# Mutating a minibinder against a Nocardia DUF3558 protein

## The starting design

The target was a DUF3558 domain-containing protein from Nocardia, possibly a single domain of it, and the binder was a 66-residue, three-helix miniprotein.

Target sequence: MTRRSKSWTVGILALGAVLVAGGCGPSKDEPGKTSDPSTAQTSLSPEVPAGFDPCKDIPQAVLDSEKLRQKITDDSNASGGIKWRGCLWVQPDGYAGSIRTTNITVDMVRDKKFADTREFTINGRRAISTRQSDDHAESECTLDVEMQGGSLEFGLTNPASNKMTGHLDTCDLARSLAEKVVPSIPATA

Starting binder sequence: MKKKYSLKQYLLIYDAIMAKYEKRKGKTFETQLIKRHFKARVVEFYEAGQYNDLEKFLEKLEEVLQ

Co-folded model of the target and the binder:
């Protein structure tokens, strides 16, 4: 009988992630007054991207190929109008992954300068992966793929103790999953 | 190994812990990142059959997030 006793020395509250909400009026007629143009780029769409529902529109063959099971709704809101809508799955003995639409854009993620930021393209869409947790960096990866009005966000958790995937890089896992899912996003989304 | 609760019941316990945390800290980007991360841990422990570790995790989470 095996047991995983190495629990965890918890460092829970160390977060670098910040709200992206800014106010923003895009004004260009009044260059003299203060609110400068460089801050206007933080405007947030009022809703998450439309046209692709991660909970319903991912082909079952993709989920099966990743052995993703136990779909659970995983919706969230944060201050400043930030929203996530989607689901979370678990690969038995492997990683857990949330796949959600969000009104956070790839540019907003890049501007936060999270650790281990990598930029690339998936199926013609800009993509960015980051490690947003100081406490769980080796076991977490967040990957955002550009959509109209935000992104499709993959949040993976992959502790080293997981038998199937614990030896694998979590951002490599996230990119492999995103490469399978992203082709299902309609071109207009 | 025996579990006291279903996954849905463990998630209800988890949701209650996180609701107290959010009432104190607000629904910020940071608190939602923490919430997603620890939800994944609950599901991972459950799917691995590590129910004692799951219960210890929930107890510690409630203690630390107060």
């Amino acid at each position: 009988m095996t047991r995983r006793s190495k629990s965890w020395t918890v460092g829970i509250l160390a977060l670098g992630a910040v709200l992206v909400a800014g106010g923003c009026g895009p004004s260009k007629d009044e260059p003299g007054k203060t609110s400068d143009p460089s801050t206007a780029q933080t405007s947030l769409s009022p809703e998450v991207p439309a046209g692709f529902d991660p909970c319903k529109d991912i082909p079952q063959a993709v989920l099966d190929s990743e052995k993703l099971r136990q779909k659970i709704t995983d919706d969230s809101n944060a201050s400043g109008g930030i929203k996530w809508r989607g689901c979370l799955w678990v690969q038995p003995d492997g990683y857990a992954g949330s796949i959600r639409t969000t009104n956070i854009t790839v540019d907003m993620v890049r501007d936060k300068k999270f650790a281990d930021t990598r930029e690339f393209t998936i199926n013609g869409r800009r993509a960015i992966s980051t490690r947003q947790s100081d406490d769980h960096a080796e076991s977490e990866c967040t990957l955002d793929v550009e959509m109209q009005g935000g992104s499709l966000e993959f949040g993976l958790t992959n502790p080293a103790s997981n038998k199937m995937t614990g030896h694998l890089d979590t951002c490599d896992l996230a990119r492999s999953l995103a490469e399978k899912v992203v082709p299902s996003i309609p071109a207009t989304a | 190994m025996k579990k006291k609760y279903s996954l849905k019941q463990y998630l209800l316990i988890y949701d209650a812990i996180m609701a107290k945390y959010e009432k104190r800290k607000g629904k910020t980007f940071e608190t939602q990142l923490i919430k997603r991360h620890f939800k994944a841990r609950v599901v991972e422990f459950y799917e691995a059959g590590q129910y004692n570790d799951l219960e210890k995790f929930l107890e510690k989470l409630e203690e630390v997030l107060q």

The structures and binding effects described here were all computed, and none was measured.

The binder's second helix lay across the target's strands. Near one end, its Phe29 sat among target residues including Trp84, Ile104 and Phe114. Midway, its Arg36 and Lys39 formed salt bridges with target Glu140 and Asp74, respectively, and farther along its Val43 met target Leu88 and Val90. The first helix touched target Gln70 and Ile72, while the third leaned against the target's N-terminal helix.

Each variant was made from, and compared with, the best design so far, called the parent sequence.

## p.Glu30Met + p.Lys60Tyr

In this variant, the binder's predicted hold on the target was about unchanged. The pose, however, was different. In the second helix, Glu30 had grazed target Leu19, whereas Met30 lay against target Arg69, Gln70, Val90 and Pro92. In the third, position 60 left target Trp8 and, as tyrosine, hydrogen-bonded to the backbone of target Thr73, Asp74 and Asp75. New contacts brought no net gain, and the parent sequence stayed.

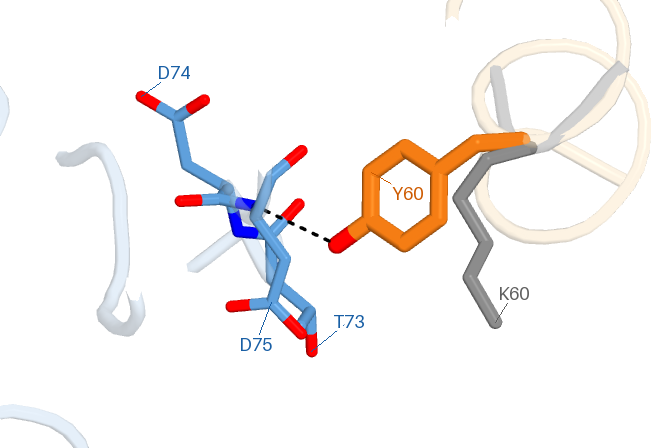
p.Lys60Tyr near target Thr73, Asp74 and Asp75, with the old binder laid onto the new pose, the old side chain gray, the new one orange and target residues blue. Dashes in these pictures mark polar contacts in a single prediction; the text counts only contacts that most of the models share.

## p.His37Phe + p.Asp53Glu + p.Glu55Asp + p.Lys60Asp

With these mutations, predicted affinity fell sharply. No reliable pose emerged. His37 had rested against target His136 and Lys60 against target Trp8, while third-helix positions 53 and 55 had no steady partners. Losing histidine's polarity or reversing the charge at 60 may have hurt, but the effects could not be separated.

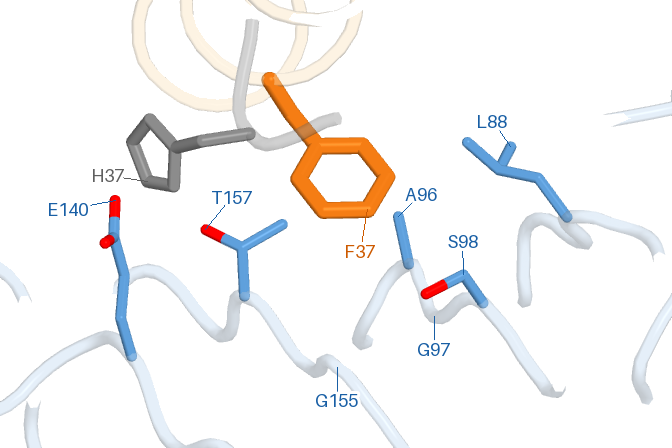
p.His37Phe with target residues including Ser98, Glu140 and Thr157.

## p.His37Glu + p.Gln50Leu

For this variant, binding was expected to be much stronger than the parent sequence's. Glu37, in the second helix, gave up histidine's contact with target His136 and only brushed target Ser133, Glu140 and Thr157. Loop position 50 had no steady contact before or after. Binder Gln32 gained a hydrogen bond to target Ser76, but these modest changes hardly explained so large a gain. Both mutations were carried forward.

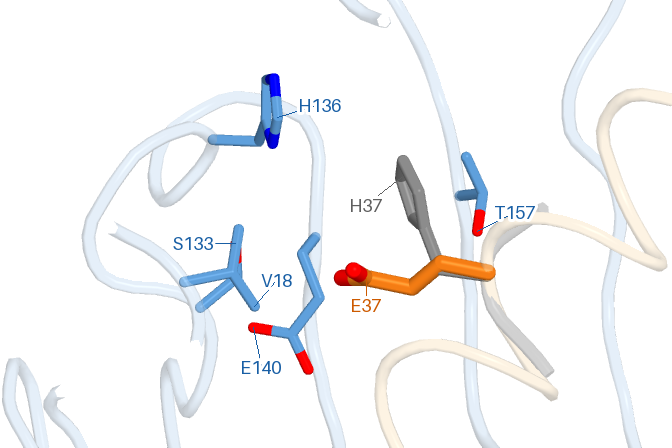
p.His37Glu with target Ser133, His136, Glu140 and Thr157.

## p.Glu37Gln

With p.Glu37Gln, the binder likely ranked alongside the parent sequence. The neutral amide hydrogen-bonded to target Glu140, while binder Arg36 lost its salt bridge to that residue and gained a hydrogen bond to the backbone of target Gly155. Negative charge at 37 thus seemed dispensable. Glu37 was retained.

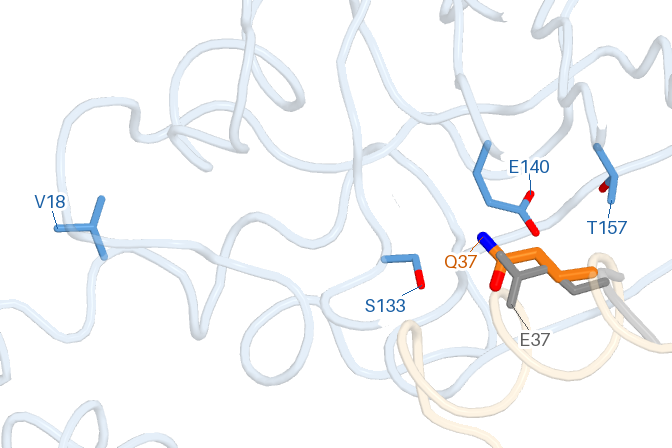
p.Glu37Gln with target Ser133, Glu140 and Thr157.

## p.Glu30Tyr + p.Arg41Asp

The modelled interaction between the target and this variant suffered greatly. The binder's placement became uncertain. In the parent sequence's second helix, Glu30 had touched target Leu19 and Arg41 target Trp8. A short carboxylate suits an aromatic neighbour less well than arginine does, though the bulky tyrosine could equally have been responsible. Neither was kept.

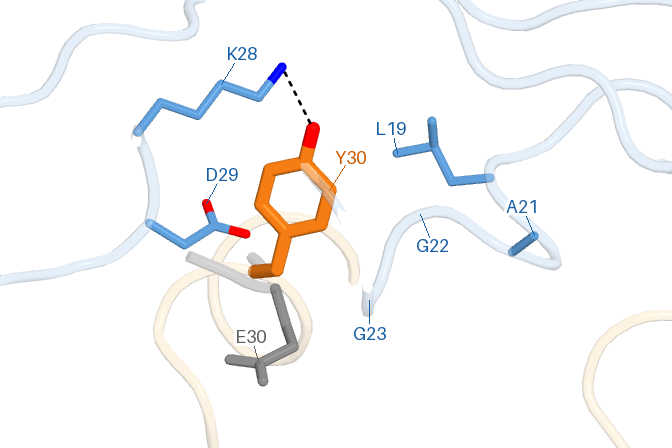
p.Glu30Tyr with target Leu19, Ala21, Gly22 and Gly23.

## p.Arg36Ser

In the p.Arg36Ser variant, the binder's predicted hold was much weaker. From the middle of the second helix, Arg36 had reached target Ser98, Arg100 and Gly155, paired with Glu140 and hydrogen-bonded to Thr142. Serine offered only a hydrogen bond to target Asp74. This single mutation suggested that arginine's length and polar tip together outweighed any repulsion from target Arg100, and Arg36 stayed.

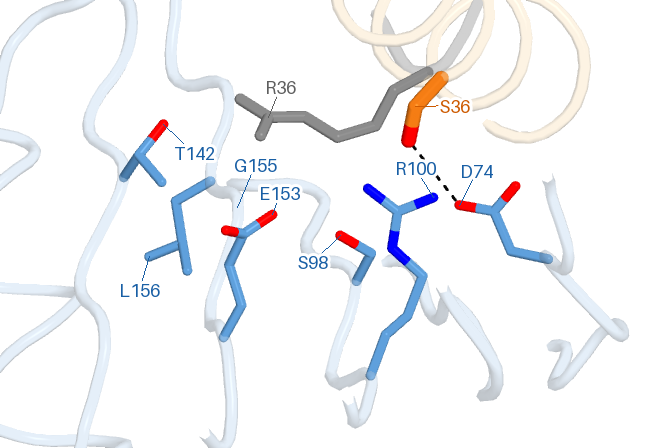
p.Arg36Ser with target Asp74, Ser98, Arg100, Thr142 and Gly155.

## p.Lys39Tyr + p.Asn52Phe

When the binder carried this pair, its computed affinity dropped steeply. No dependable pose was found. Lys39 had formed a salt bridge with target Asp74 and a hydrogen bond to the backbone of target Thr73; third-helix Asn52 had no steady partner. Tyrosine cannot form that salt bridge, making it the likelier, though unproven, cause.

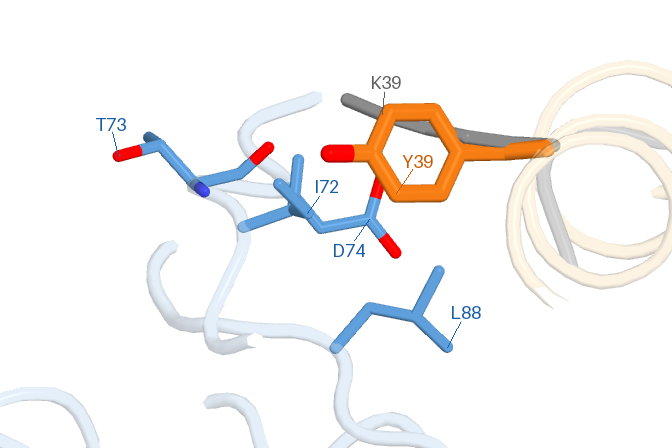
p.Lys39Tyr near target Thr73 and Asp74, with the variant laid onto the earlier design's pose.

## p.Tyr21Ile + p.Lys39Arg

Binding of this variant was expected to be far weaker than the parent sequence's. Again the pose was unresolved. Arginine preserved the charge at 39, so the site beside target Thr73 and Asp74 may have required lysine's compact tip. Alternatively, first-helix Tyr21, although without steady target contacts, may have supported the binder's fold. Both original residues stayed.

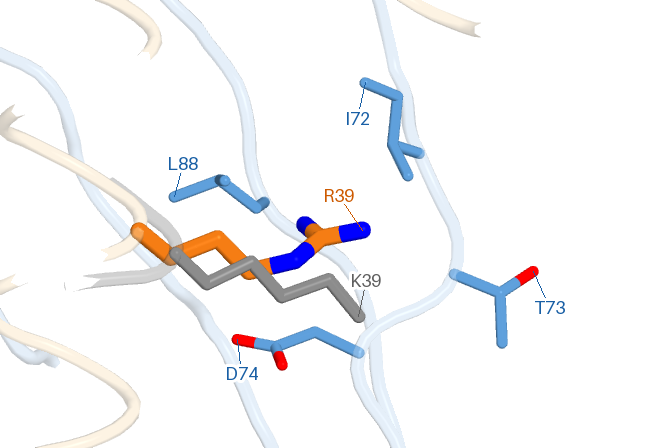
p.Lys39Arg with target Ile72, Thr73, Asp74 and Leu88.

## p.Phe38Trp + p.Glu47Ile + p.Asp53Trp + p.Lys60Val

With these mutations, the binder likely ranked far below the parent sequence. Glu47, late in the second helix, had formed a salt bridge with target Arg69 and touched Gln70 and Val90. Isoleucine kept target Val90 and added Tyr95 and Pro159, but lost the charge pair. The pose shifted, and binder Leu7 and Leu11 lost their contacts with target Gln70 and Ile72. Positions 38, 53 and 60 had no steady contacts either way, so the tryptophans added bulk without adding interface.

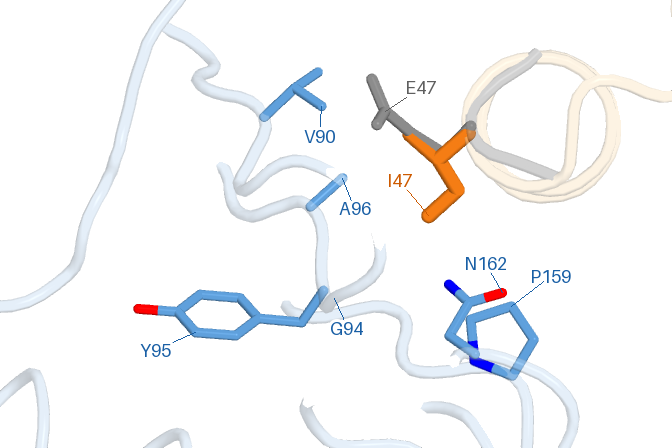
p.Glu47Ile near target Val90, Tyr95 and Pro159, with the old binder laid onto the new pose.

## p.Leu33Trp

The predicted interaction with the p.Leu33Trp variant suffered severely. Leu33, in the second helix, had fitted against target Gln132, but with tryptophan the binder could not be placed with confidence. The indole ring was probably too large for the space, and leucine was retained.

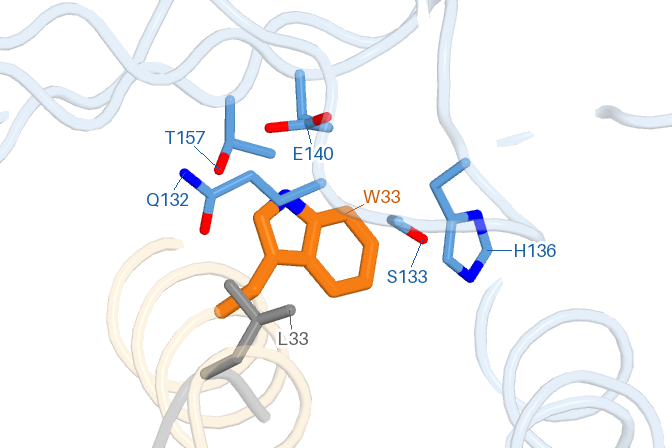
p.Leu33Trp with target Gln132, Ser133, His136 and Glu140.

## p.Arg36Lys + p.Glu47Asp + p.Leu50Tyr + p.Asp53Gln

In this variant, the binder's modelled hold was far weaker. No trustworthy pose remained. Lysine lacks the broad guanidinium group with which Arg36 had engaged target Glu140 and Thr142, and aspartate has less reach than Glu47 toward target Arg69. Positions 50 and 53 had lacked steady contacts. Conserving charge did not preserve the interface here, although no one mutation could be blamed.

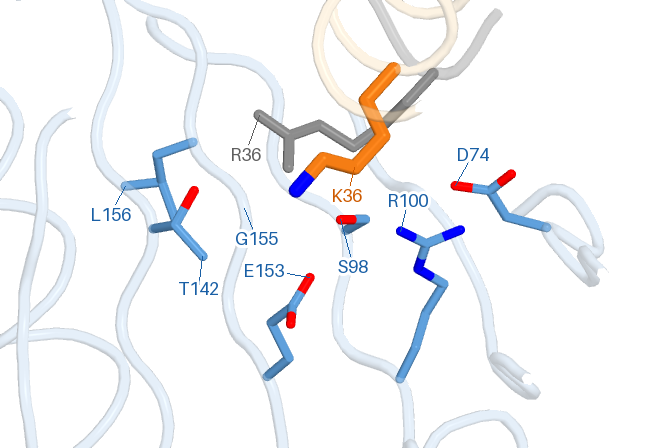
p.Arg36Lys with target Ser98, Arg100, Thr142 and Gly155.

## p.Phe38Lys

When the binder carried p.Phe38Lys, its predicted affinity rose. In the parent sequence, this second-helix phenylalanine had no steady target contact; lysine just reached target His136, and the pose shifted. A flexible, charged side chain may have suited this peripheral site better than an aromatic ring, but the faint contact explained little. Lys38 entered the parent sequence.

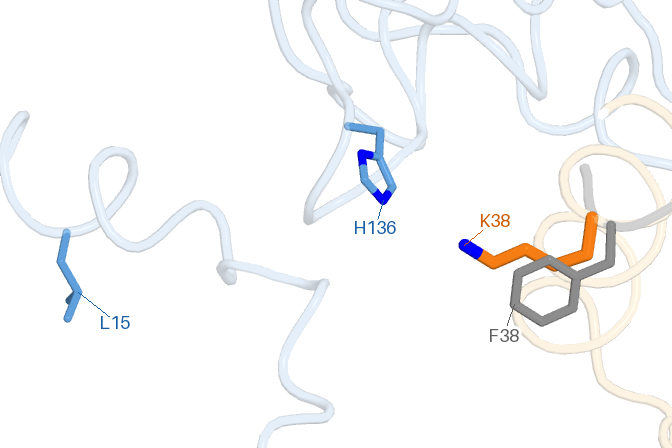
p.Phe38Lys with target Leu15 and His136.

## p.Glu44Met + p.Glu47Val

For this variant, much weaker binding was expected than for the parent sequence. The model gave no settled pose. Glu44 had lain against target Ala96 and hydrogen-bonded to its backbone, while Glu47 had touched target Gln70 and Val90. Both carboxylates were removed together, so either loss could have mattered, though isoleucine and aspartate at 47 had also accompanied large predicted declines.

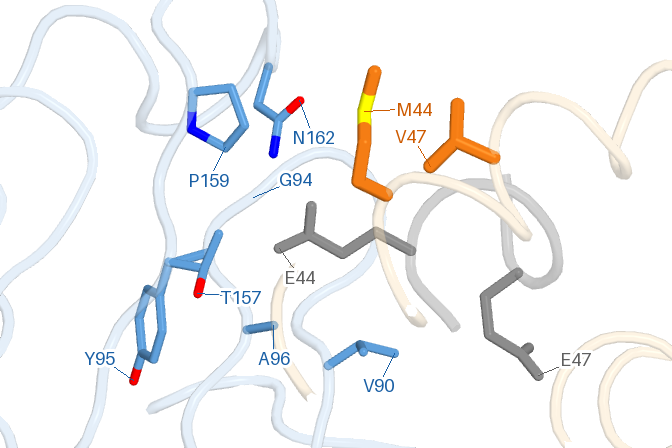
p.Glu44Met + p.Glu47Val near target Val90, Ala96 and Pro159, with the variant laid onto the earlier design's pose.

## p.Arg41Met + p.Phe45Tyr

With this pair, the binder likely ranked level with the parent sequence. Despite a shifted pose, Met41 touched target Thr157 and Pro159 just as arginine had, suggesting that a long side chain mattered there more than positive charge. Position 45, a helical turn away, had no steady contact with either ring. Neither mutation was adopted.

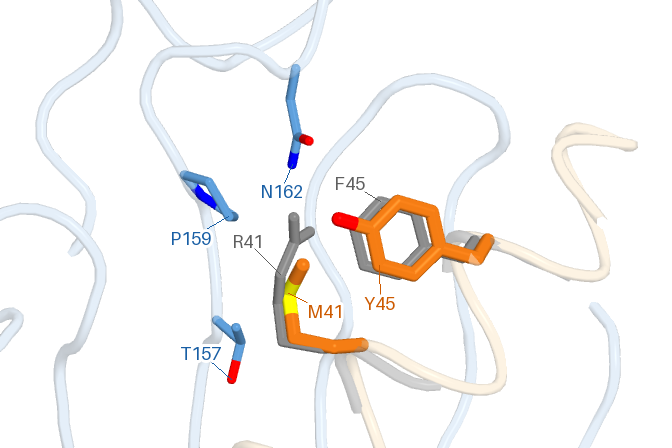
p.Arg41Met + p.Phe45Tyr with target Thr157, Pro159 and Asn162.

## p.Gln9Glu + p.Phe29Tyr

The computed interaction with this variant was essentially unaffected. Tyr29 kept phenylalanine's contacts with target Trp84, Ile104, Phe114 and Gln132, and added a hydrogen bond to Gln132. First-helix position 9 remained without a steady partner. The pocket apparently accepted a hydroxyl without clearly rewarding it, and the parent sequence stood.

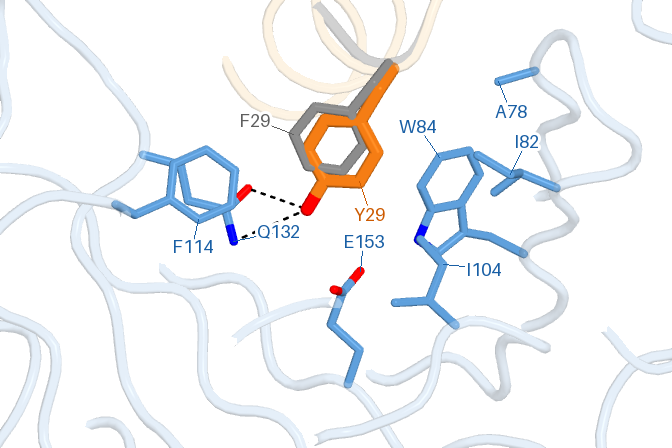
p.Phe29Tyr near target Trp84, Ile104, Phe114 and Gln132, with the old binder laid onto the new pose.

## p.Phe29His + p.Arg41Met

In this variant, the binder's predicted hold was weaker. His29 retained only target Trp84 of phenylalanine's partners, and Met41 lost the contacts with target Thr157 and Pro159. Because Met41 had been tolerated earlier, histidine was the likelier cause: its smaller, more polar ring probably filled the hydrophobic pocket poorly. The pair was discarded.

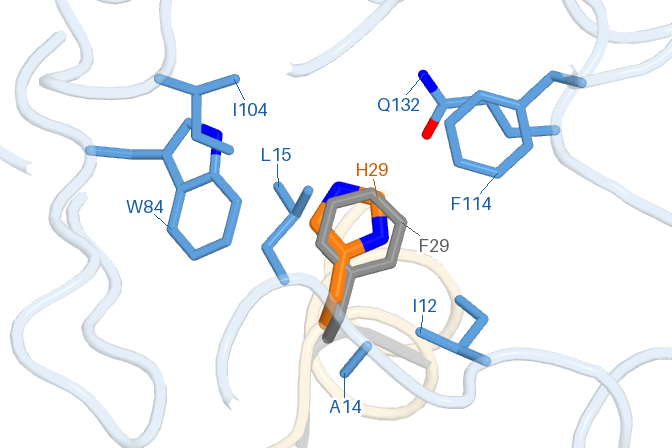
p.Phe29His with target Trp84, Ile104, Phe114 and Gln132.

## p.Arg41Met + p.Glu44Met + p.Ala48Asp + p.Leu50Asp

When the binder carried these mutations, its predicted affinity rose. In a shifted pose, Met41 kept target Pro159 and exchanged Thr157 for Trp8. Met44 gave up glutamate's hydrogen bond to target Ala96 but spread across target Val90, Ala96, Thr157 and Pro159, a largely nonpolar patch suited to methionine. Where Ala48 had skimmed target Asp93, Asp48 hydrogen-bonded to its backbone despite their like charges. Loop position 50, previously unengaged, formed a salt bridge with target Lys6.

No mutation could take sole credit, and all were kept. The acceptance of Met44 here cast further suspicion on Val47 in the earlier pair.

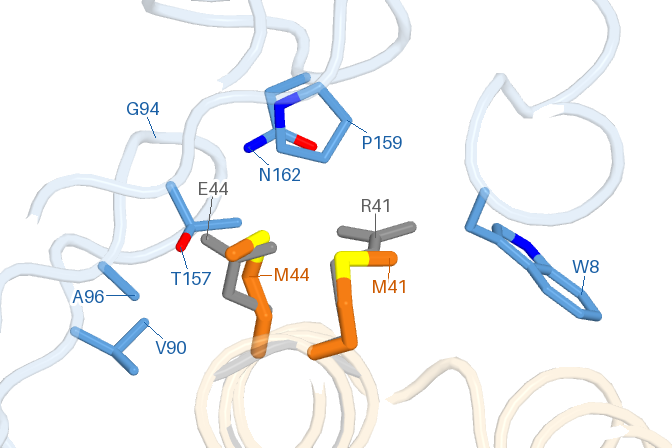
p.Glu44Met + p.Arg41Met near target Trp8, Val90, Ala96, Thr157 and Pro159, with the old binder laid onto the new pose.

## The final design

That variant was the best overall, with a confidently modelled interface and much stronger predicted binding than the starting design. It carried p.His37Glu + p.Phe38Lys + p.Arg41Met + p.Glu44Met + p.Ala48Asp + p.Gln50Asp.

Final binder sequence: MKKKYSLKQYLLIYDAIMAKYEKRKGKTFETQLIKREKKAMVVMFYEDGDYNDLEKFLEKLEEVLQ

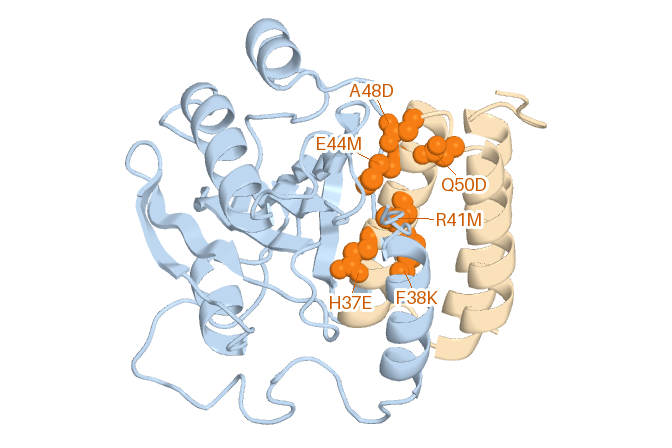
The whole final complex, with the target pale blue, the binder pale orange and side chains that differ from the start as orange spheres.

## What the target wanted from a binder

The predictions favored an interface carried by the binder's second helix. They called for phenylalanine or tyrosine at 29, against target Trp84, Ile104 and Phe114; leucine-sized bulk at 33, beside target Gln132; and arginine at 36, reaching target Glu140 and Thr142. Lysine at 39, paired with target Asp74, and glutamate at 47, near target Val90, also appeared worth preserving, although neither was mutated alone.

Around these anchors, the predictions favored glutamate or glutamine at 37 and lysine over phenylalanine at 38. Methionines at 41 and 44, over the patch around target Pro159, were favored as a set with aspartates at 48 and 50.

The clearest changes to avoid were serine at 36 and tryptophan at 33. Histidine at 29, aspartate at 41 and large aromatics at positions lacking target contacts were suspect, but only on the evidence of combined mutations.